Substitutions in a nanobody against an ArsR family regulator

The nanobody covers a patch of strands and loops, bordered by a helix, on an ArsR family transcriptional regulator. Nothing here is measured: every structure and outcome is a prediction.

Target sequence: MRDVTIKVADEKDLEFMLGLETLGIKRTVACVITFLKDQNERSSRDIEVATGLRQPEVSIAMQTLRERGWLKEYEIKSSGKGRPLKIYALRATIDEIINYCEAEKSRESARISEAIQKLKDLSSA

Starting nanobody: QVQLQESGGGLVQAGGSLRLSCAASGNISSKLVRGWYRQAPGKEREFVAAIFSDGFTYYADSVKGRFTISRDNAKNTVYLQMNSLKPEDTAVYYCASGGNDYWGQGTQVTVSS

Modelled complex:
């Protein structure tokens, strides 16, 4: 059973998330990106609630975004006690993320074409 | 260049009220969290209040029920209504956006007994 969806009652957000997955972005990361694209900055708890992802899944997704340089994060601390409020946002624009995915697919396509040509050359020698 | 400018500070007697304003210049996004911090003499800067782009608010325990943060997106301005002021509220108040990315110069609030 999974009651988790990025359900802002908008099928466009579901299509957006699935599109990111098609471009090779892991589902959990795509969920987080889709939620953050309209909110700019949100707490870690809000992300867990909205996506239905458990804390470890959110943490892994944030690490992926951080490694790609797509994550902005900071904390808001109350006076010396209590848990800080962690805030997350996309550092990259959606256009930048899509452009990155496009470039990755283009490089992959070029490598495949080179490999095919090399095989043809070797087999005809 | 994005800048934040605080105004509305001053001297007020305990129990009084002040309203601080923070206007953003430049292209600071209205989708960023906006907040107020304060720093009293000899103390570290501390969080006061924040408002998210969807209107959700978050307050330090020391100011809950007395301070109200609000925003006017048309003016790209954030306000801090401070009621029931105490001498302990004396500090320089700073407006901030996007965590540590954007800060104002600060406005002095002094609450006399």
């Amino acid at each position: 059973m999974r009651d988790v969806t990025i359900k802002v009652a908008d099928e466009k957000d579901l299509e957006f998330m699935l599109g990111l997955e098609t471009l090779g972005i892991k589902r959990t990361v795509a969920c987080v990106i889709t939620f953050l694209k309209d909110q700019n900055e949100r707490s870690s708890r809000d992300i867990e609630v909205a996506t239905g992802l458990r804390q470890p899944e959110v943490s892994i997704a944030m690490q992926t975004l951080r490694e790609r340089g797509w994550l902005k994060e900071y904390e808001i601390k109350s006076s010396g006690k209590g848990r800080p409020l962690k805030i997350y946002a996309l550092r990259a624009t959606i256009d930048e993320i899509i452009n990155y995915c496009e470039a990755e697919k283009s490089r992959e396509s070029a490598r495949i074409s080179e490999a095919i040509q090399k095989l043809k050359d070797l087999s005809s020698a | 260049q994005v800048q934040l400018q605080e105004s509305g500070g001053g001297l007020v007697q305990a129990g009084g009220s002040l309203r601080l304003s923070c206007a953003a210049s430049g292209n600071i996004s209205s989708k960023l969290v906006r907040g107020w911090y304060r720093q009293a003499p000899g103390k570290e800067r501390e969080f006061v209040a924040a408002i998210f782009s969807d209107g959700f608010t978050y307050y330090a325990d020391s100011v809950k029920g007395r301070f109200t943060i609000s925003r006017d997106n048309a003016k790209n301005t954030v306000y801090l209504q401070m009621n029931s002021l105490k001498p302990e509220d004396t500090a320089v108040y700073y407006c901030a956006s996007g965590g540590n990315d954007y800060w104002g110069q600060g406005t002095q609030v002094t609450v006399s007994s």

Numbering runs sequentially along each chain, without an antibody scheme. Substitutions are always in the nanobody, and each candidate is built on and compared with the baseline, the best design so far.

1. Problem: In CDR1, L32 rests against target E41, to which V33 makes a backbone hydrogen bond. D54 (CDR2) and N100 (CDR3) have no steady contact. Is L32Y/V33Y/D54N/N100S predicted to bind more tightly or more loosely? Solution: More loosely, and no reliable pose emerges. Two tyrosines may crowd that hydrogen bond, though no substitution is tested alone.

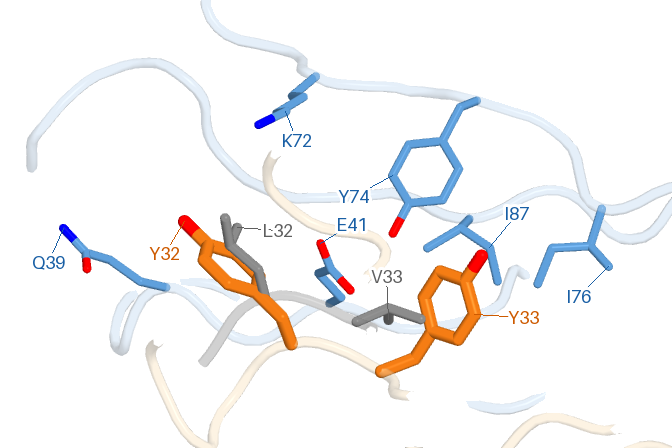
V33Y and L32Y near target E41, Y74 and I87, with old side chains gray, new ones orange and target residues blue. Only one of the repeated predictions is pictured each time, with dashes for its possible hydrogen bonds; the text goes by what most predictions agree on, which may be fewer bonds.

2. Problem: V33 bonds to target E41, while G98 in CDR3 grazes E41, K72 and Y74. Is V33Y/G98Y an improvement? Solution: No, it is a predicted step backward, with the binding arrangement uncertain. Large rings may not fit where small residues approach the target.

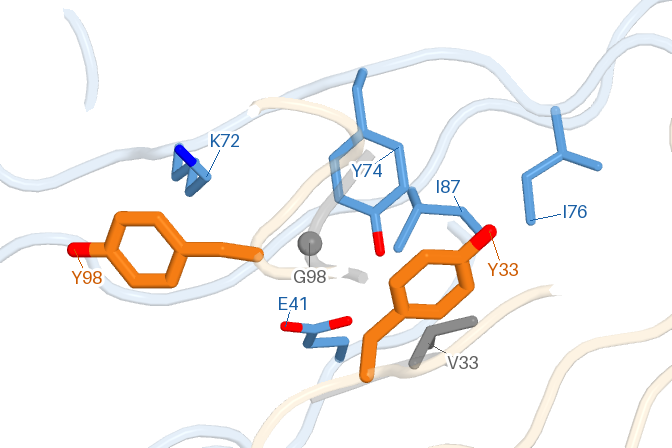
V33Y and G98Y near target E41, K72 and Y74.

3. Problem: L32 contacts target E41. A50 (CDR2) and G99 (CDR3) brush target I76 and Y74 respectively, and S53 (CDR2) has no steady partner. True or false: L32F/A50S/S53P/G99S strengthens predicted binding. Solution: False; it weakens, and the pose is unresolved. Proline could distort CDR2, but any of the four may be responsible.

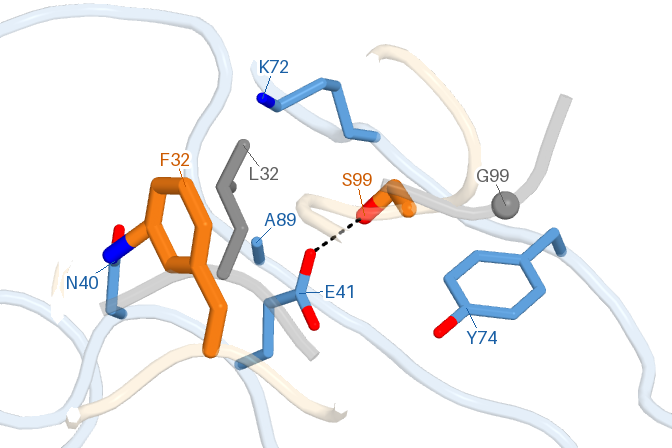
G99S and L32F near target E41, K72 and Y74.

4. Problem: F52 in CDR2 lies against target R42, L85 and I87, and D101 in CDR3 forms a salt bridge with K72. L32 meets E41, while S53 lacks a partner. Which way does L32M/F52N/S53N/D101Q move predicted binding? Solution: Toward looser binding, without a dependable pose. Giving up both an aromatic ring and a charge pair is plausibly costly.

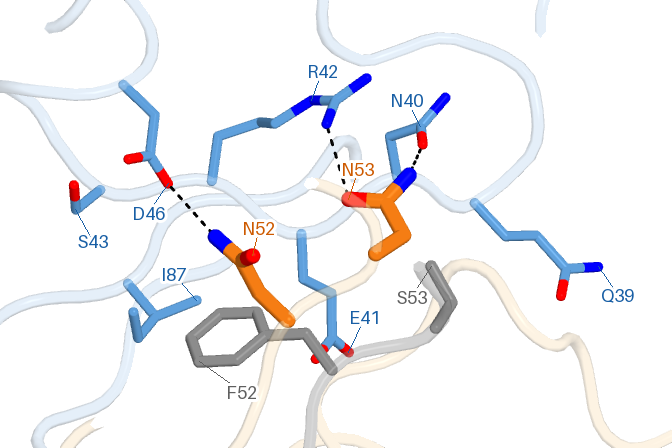
F52N and S53N near target N40, R42 and I87.

5. Problem: D54 has no lasting contact with the target. Does D54V improve on the baseline? Solution: No, predicted binding falls and the placement becomes uncertain. Direct contacts do not explain this. The negative charge may attract target R42 from a distance, or aspartate may support the CDR2 turn.

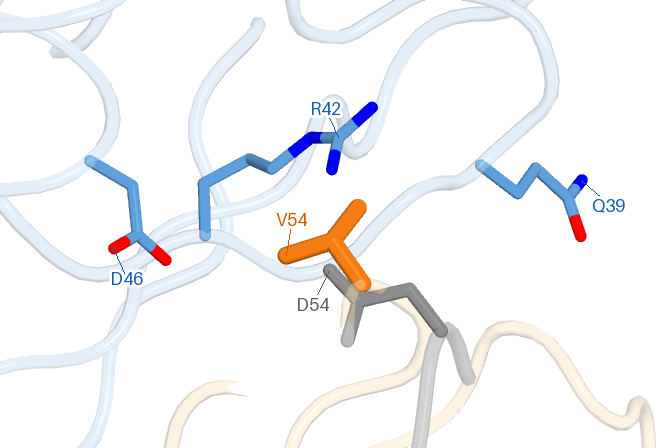
D54V near target Q39, R42 and D46.

6. Problem: Y58 in CDR2 covers target I76 and L85, while S29 in CDR1 makes no steady contact. True or false: S29G/Y58D strengthens predicted binding. Solution: False; binding is modelled as weaker, with no convincing pose. Aspartate probably covers these hydrophobic residues poorly, although glycine could also loosen CDR1.

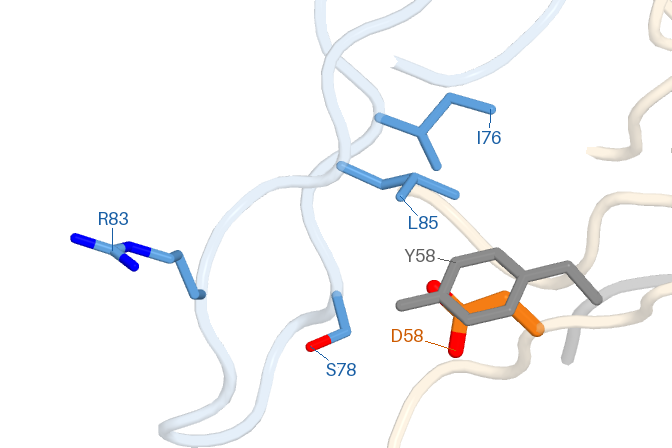
Y58D near target I76, S78 and L85.

7. Problem: K31 in CDR1 leans on target N40, L32 and V33 engage E41, and G99 skims Y74. Should K31R/L32Y/V33Y/G99S bind more tightly or more loosely? Solution: More loosely, by prediction, and its position is unsettled. All three candidates carrying V33Y fall behind, suggesting limited room there without proving it.

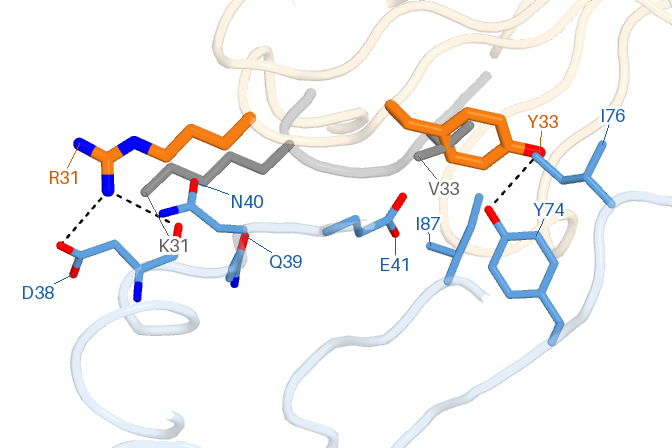
K31R and V33Y near target N40, E41 and I87.

8. Problem: L32 sits against target E41, and A50 just reaches I76. Is L32F/A50S an improvement? Solution: No, it is a computed setback with no trustworthy pose. This pair also appears in candidate 3, so that loss need not come from proline. The added ring or hydroxyl may fit poorly.

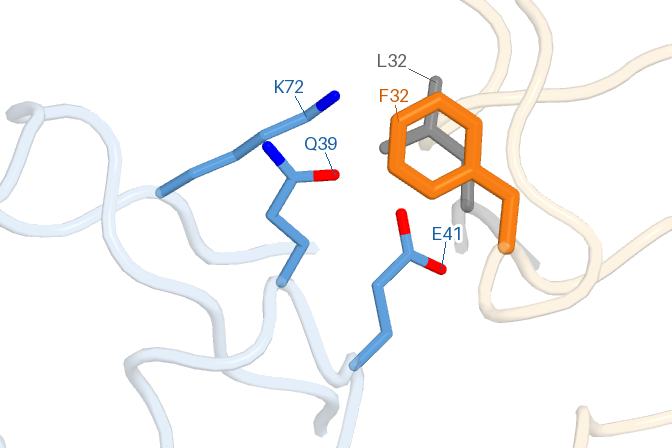
L32F near target Q39, E41 and K72.

9. Problem: S53 has no consistent target partner. True or false: S53M strengthens predicted binding. Solution: False; it gets weaker, and the pose is doubtful. The contacts offer no explanation, though a long hydrophobic side chain may suit the nearby polar target loop less well than serine.

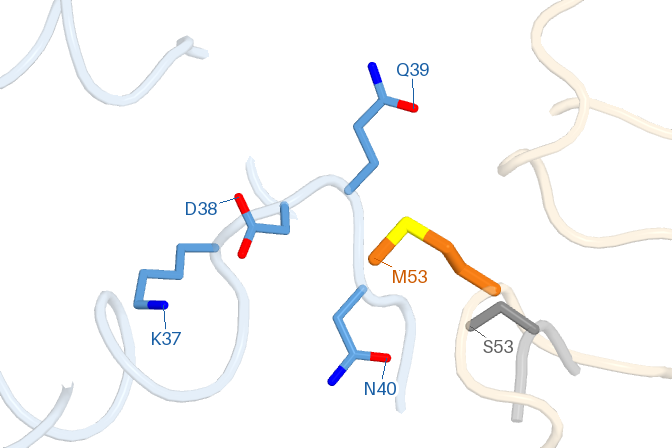
S53M near target D38, Q39 and N40.

10. Problem: F52 touches target R42, L85 and I87, L32 touches E41, G98 grazes E41, K72 and Y74, and S53 is unpartnered. Does L32F/F52Y/S53I/G98V tighten or loosen predicted binding? Solution: It loosens it, leaving no clear pose. Every substitution adds bulk, so crowding is possible but cannot be located.

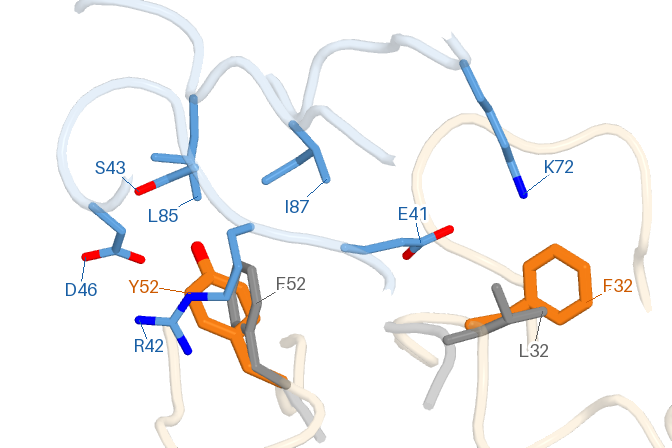
F52Y and L32F, overlaid on the baseline pose, near target E41, R42 and I87.

11. Problem: L32 contacts target E41, and G99 lightly meets Y74. Is L32N/G99A an improvement? Solution: No, predicted binding declines and the arrangement is uncertain. CDR3 may need glycine's backbone freedom at 99, though L32N could contribute.

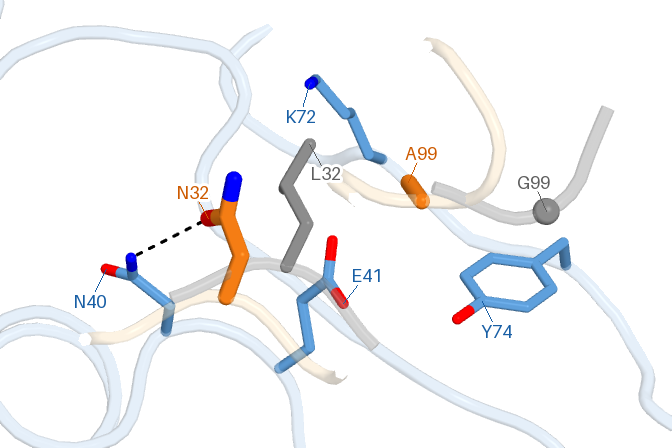
G99A and L32N near target E41, K72 and Y74.

12. Problem: K31 rests on target N40, and G99 brushes Y74. True or false: K31Y/G99F strengthens predicted binding. Solution: False; it weakens, with no reliable placement. Serine, alanine and phenylalanine at 99 all appear in weaker candidates, consistent with a preference for glycine, but always alongside other substitutions.

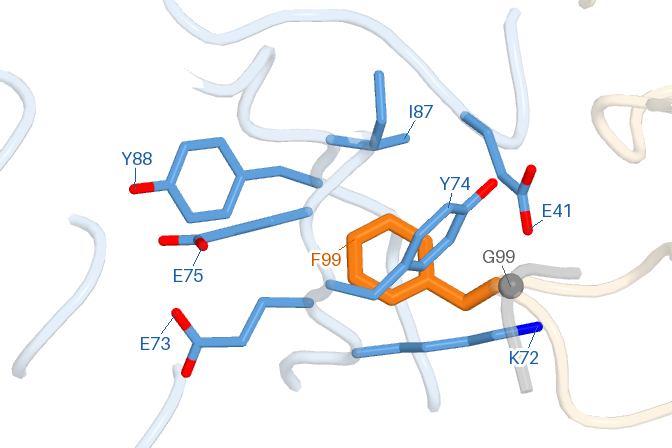
G99F, overlaid on the baseline pose, near target K72, Y74 and I87.

13. Problem: A50 grazes target I76, D54 has no steady partner, Y58 covers I76 and L85, and G98 skims E41, K72 and Y74. Is A50V/D54E/Y58D/G98P predicted to bind more tightly or more loosely? Solution: More tightly, and it becomes the baseline. E54 forms a salt bridge with target R42, despite lying near the like-charged D46. P98 packs against I76, D58 contacts and hydrogen bonds to S78, and V50 brushes I76 and L85. Elsewhere, S29 meets target Q39, V33 meets I87 and framework F47 meets S78, while D101 loses its salt bridge to K72. Glutamate's longer reach and proline's rigidity may help, but neither is isolated.

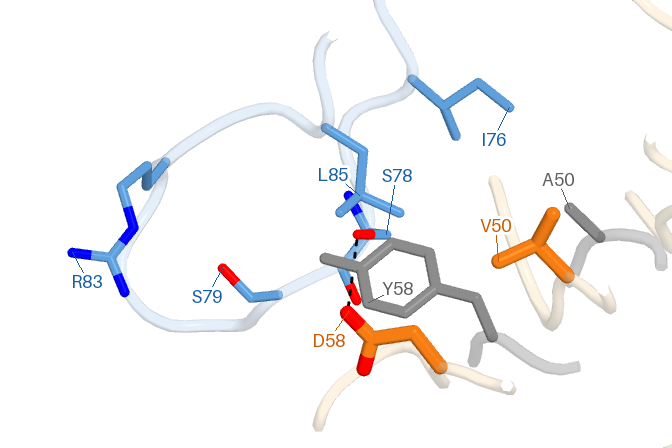
Y58D and A50V near target I76, S78 and L85.

14. Problem: D58 lies against target S78 and hydrogen bonds to it. Is D58Y an improvement? Solution: Yes, a predicted improvement, giving a new baseline that keeps V50, E54 and P98. The restored tyrosine packs against target L85. Covering this hydrophobic side chain appears worth more than the hydrogen bond, which fits candidate 6 and suggests that candidate 13 gains despite Y58D.

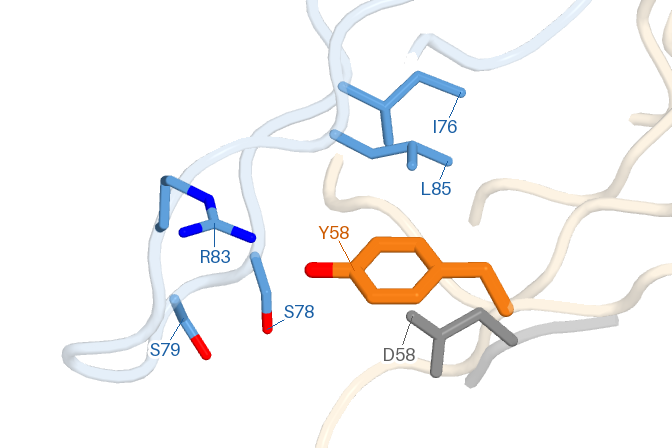
D58Y near target I76, S78 and L85.

15. Problem: F52 now contacts target E41, R42, S43, L85 and I87, while Y58 rests on L85. True or false: F52H/Y58T strengthens predicted binding. Solution: False; it becomes far weaker, with no credible pose. Smaller, more polar side chains probably cover L85 and I87 poorly, although their separate costs are unknown.

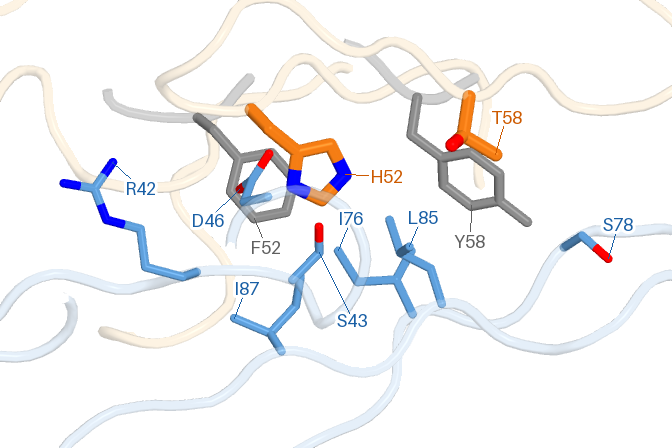
F52H and Y58T near target R42, L85 and I87.

16. Problem: L32 lies against target E41, and V50 against I76. Does L32D/V50A tighten or loosen predicted binding? Solution: It tightens it, and both substitutions are kept. D32 still touches E41 despite their like charges, and A50 only grazes I76. K31 gains hydrogen bonds to the backbones of target D38 and E41, and S53 gains one to N40. V33 loses its packing against E41, and hydrogen bonds from the G99 backbone to K72 and from N100 to E41 disappear. D32's own contacts do not explain the gain; the pair may let CDR1 and CDR2 settle better against the target loop.

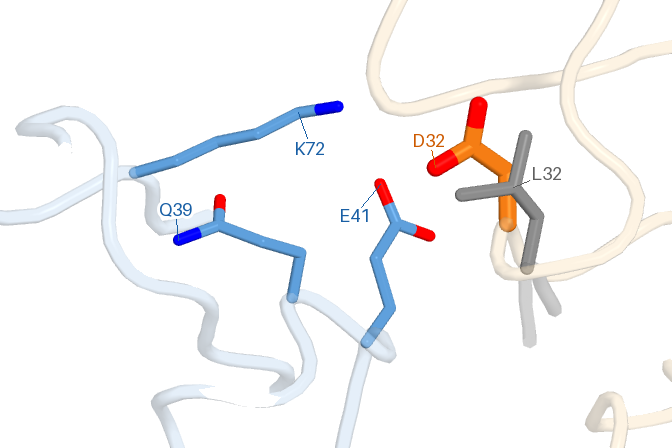
L32D near target Q39, E41 and K72.

Candidate 16 is the best overall. It differs from the start by L32D/D54E/G98P and is predicted to bind far better, with moderate confidence in the modelled interface.

Final nanobody: QVQLQESGGGLVQAGGSLRLSCAASGNISSKDVRGWYRQAPGKEREFVAAIFSEGFTYYADSVKGRFTISRDNAKNTVYLQMNSLKPEDTAVYYCASPGNDYWGQGTQVTVSS

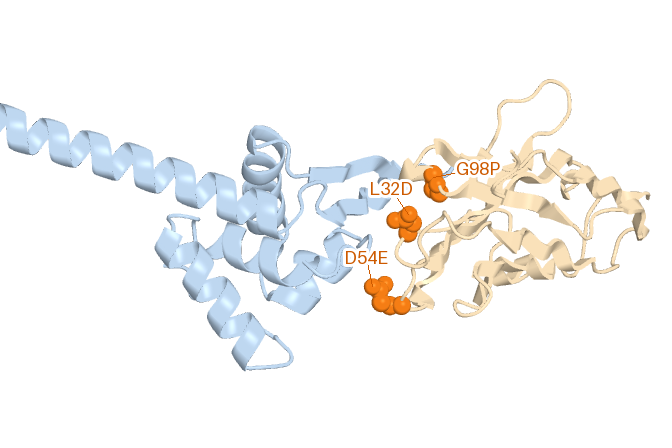
The final complex, with the target pale blue, the nanobody pale orange and side chains differing from the start as orange spheres.

The predictions favor hydrophobic cover for the target's strands: aromatic F47, F52 and Y58 over I76, L85 and I87, with V33 against I87 and compact P98 against Y74. Of these, only the preference for tyrosine over aspartate at 58 is tested alone. Along the target loop from D38 to R42, they favor backbone hydrogen bonds from K31 and V33, a small polar S53 facing N40, and an acidic residue at 54, where glutamate reaches R42. In the final model, N100 gives target K72 a polar partner.

They disfavor hydrophobic replacements at 53 and 54 and smaller polar residues at 52 and 58. More tentatively, since the evidence comes from combined substitutions, they argue against aromatic rings at 31 through 33 and against replacing G99.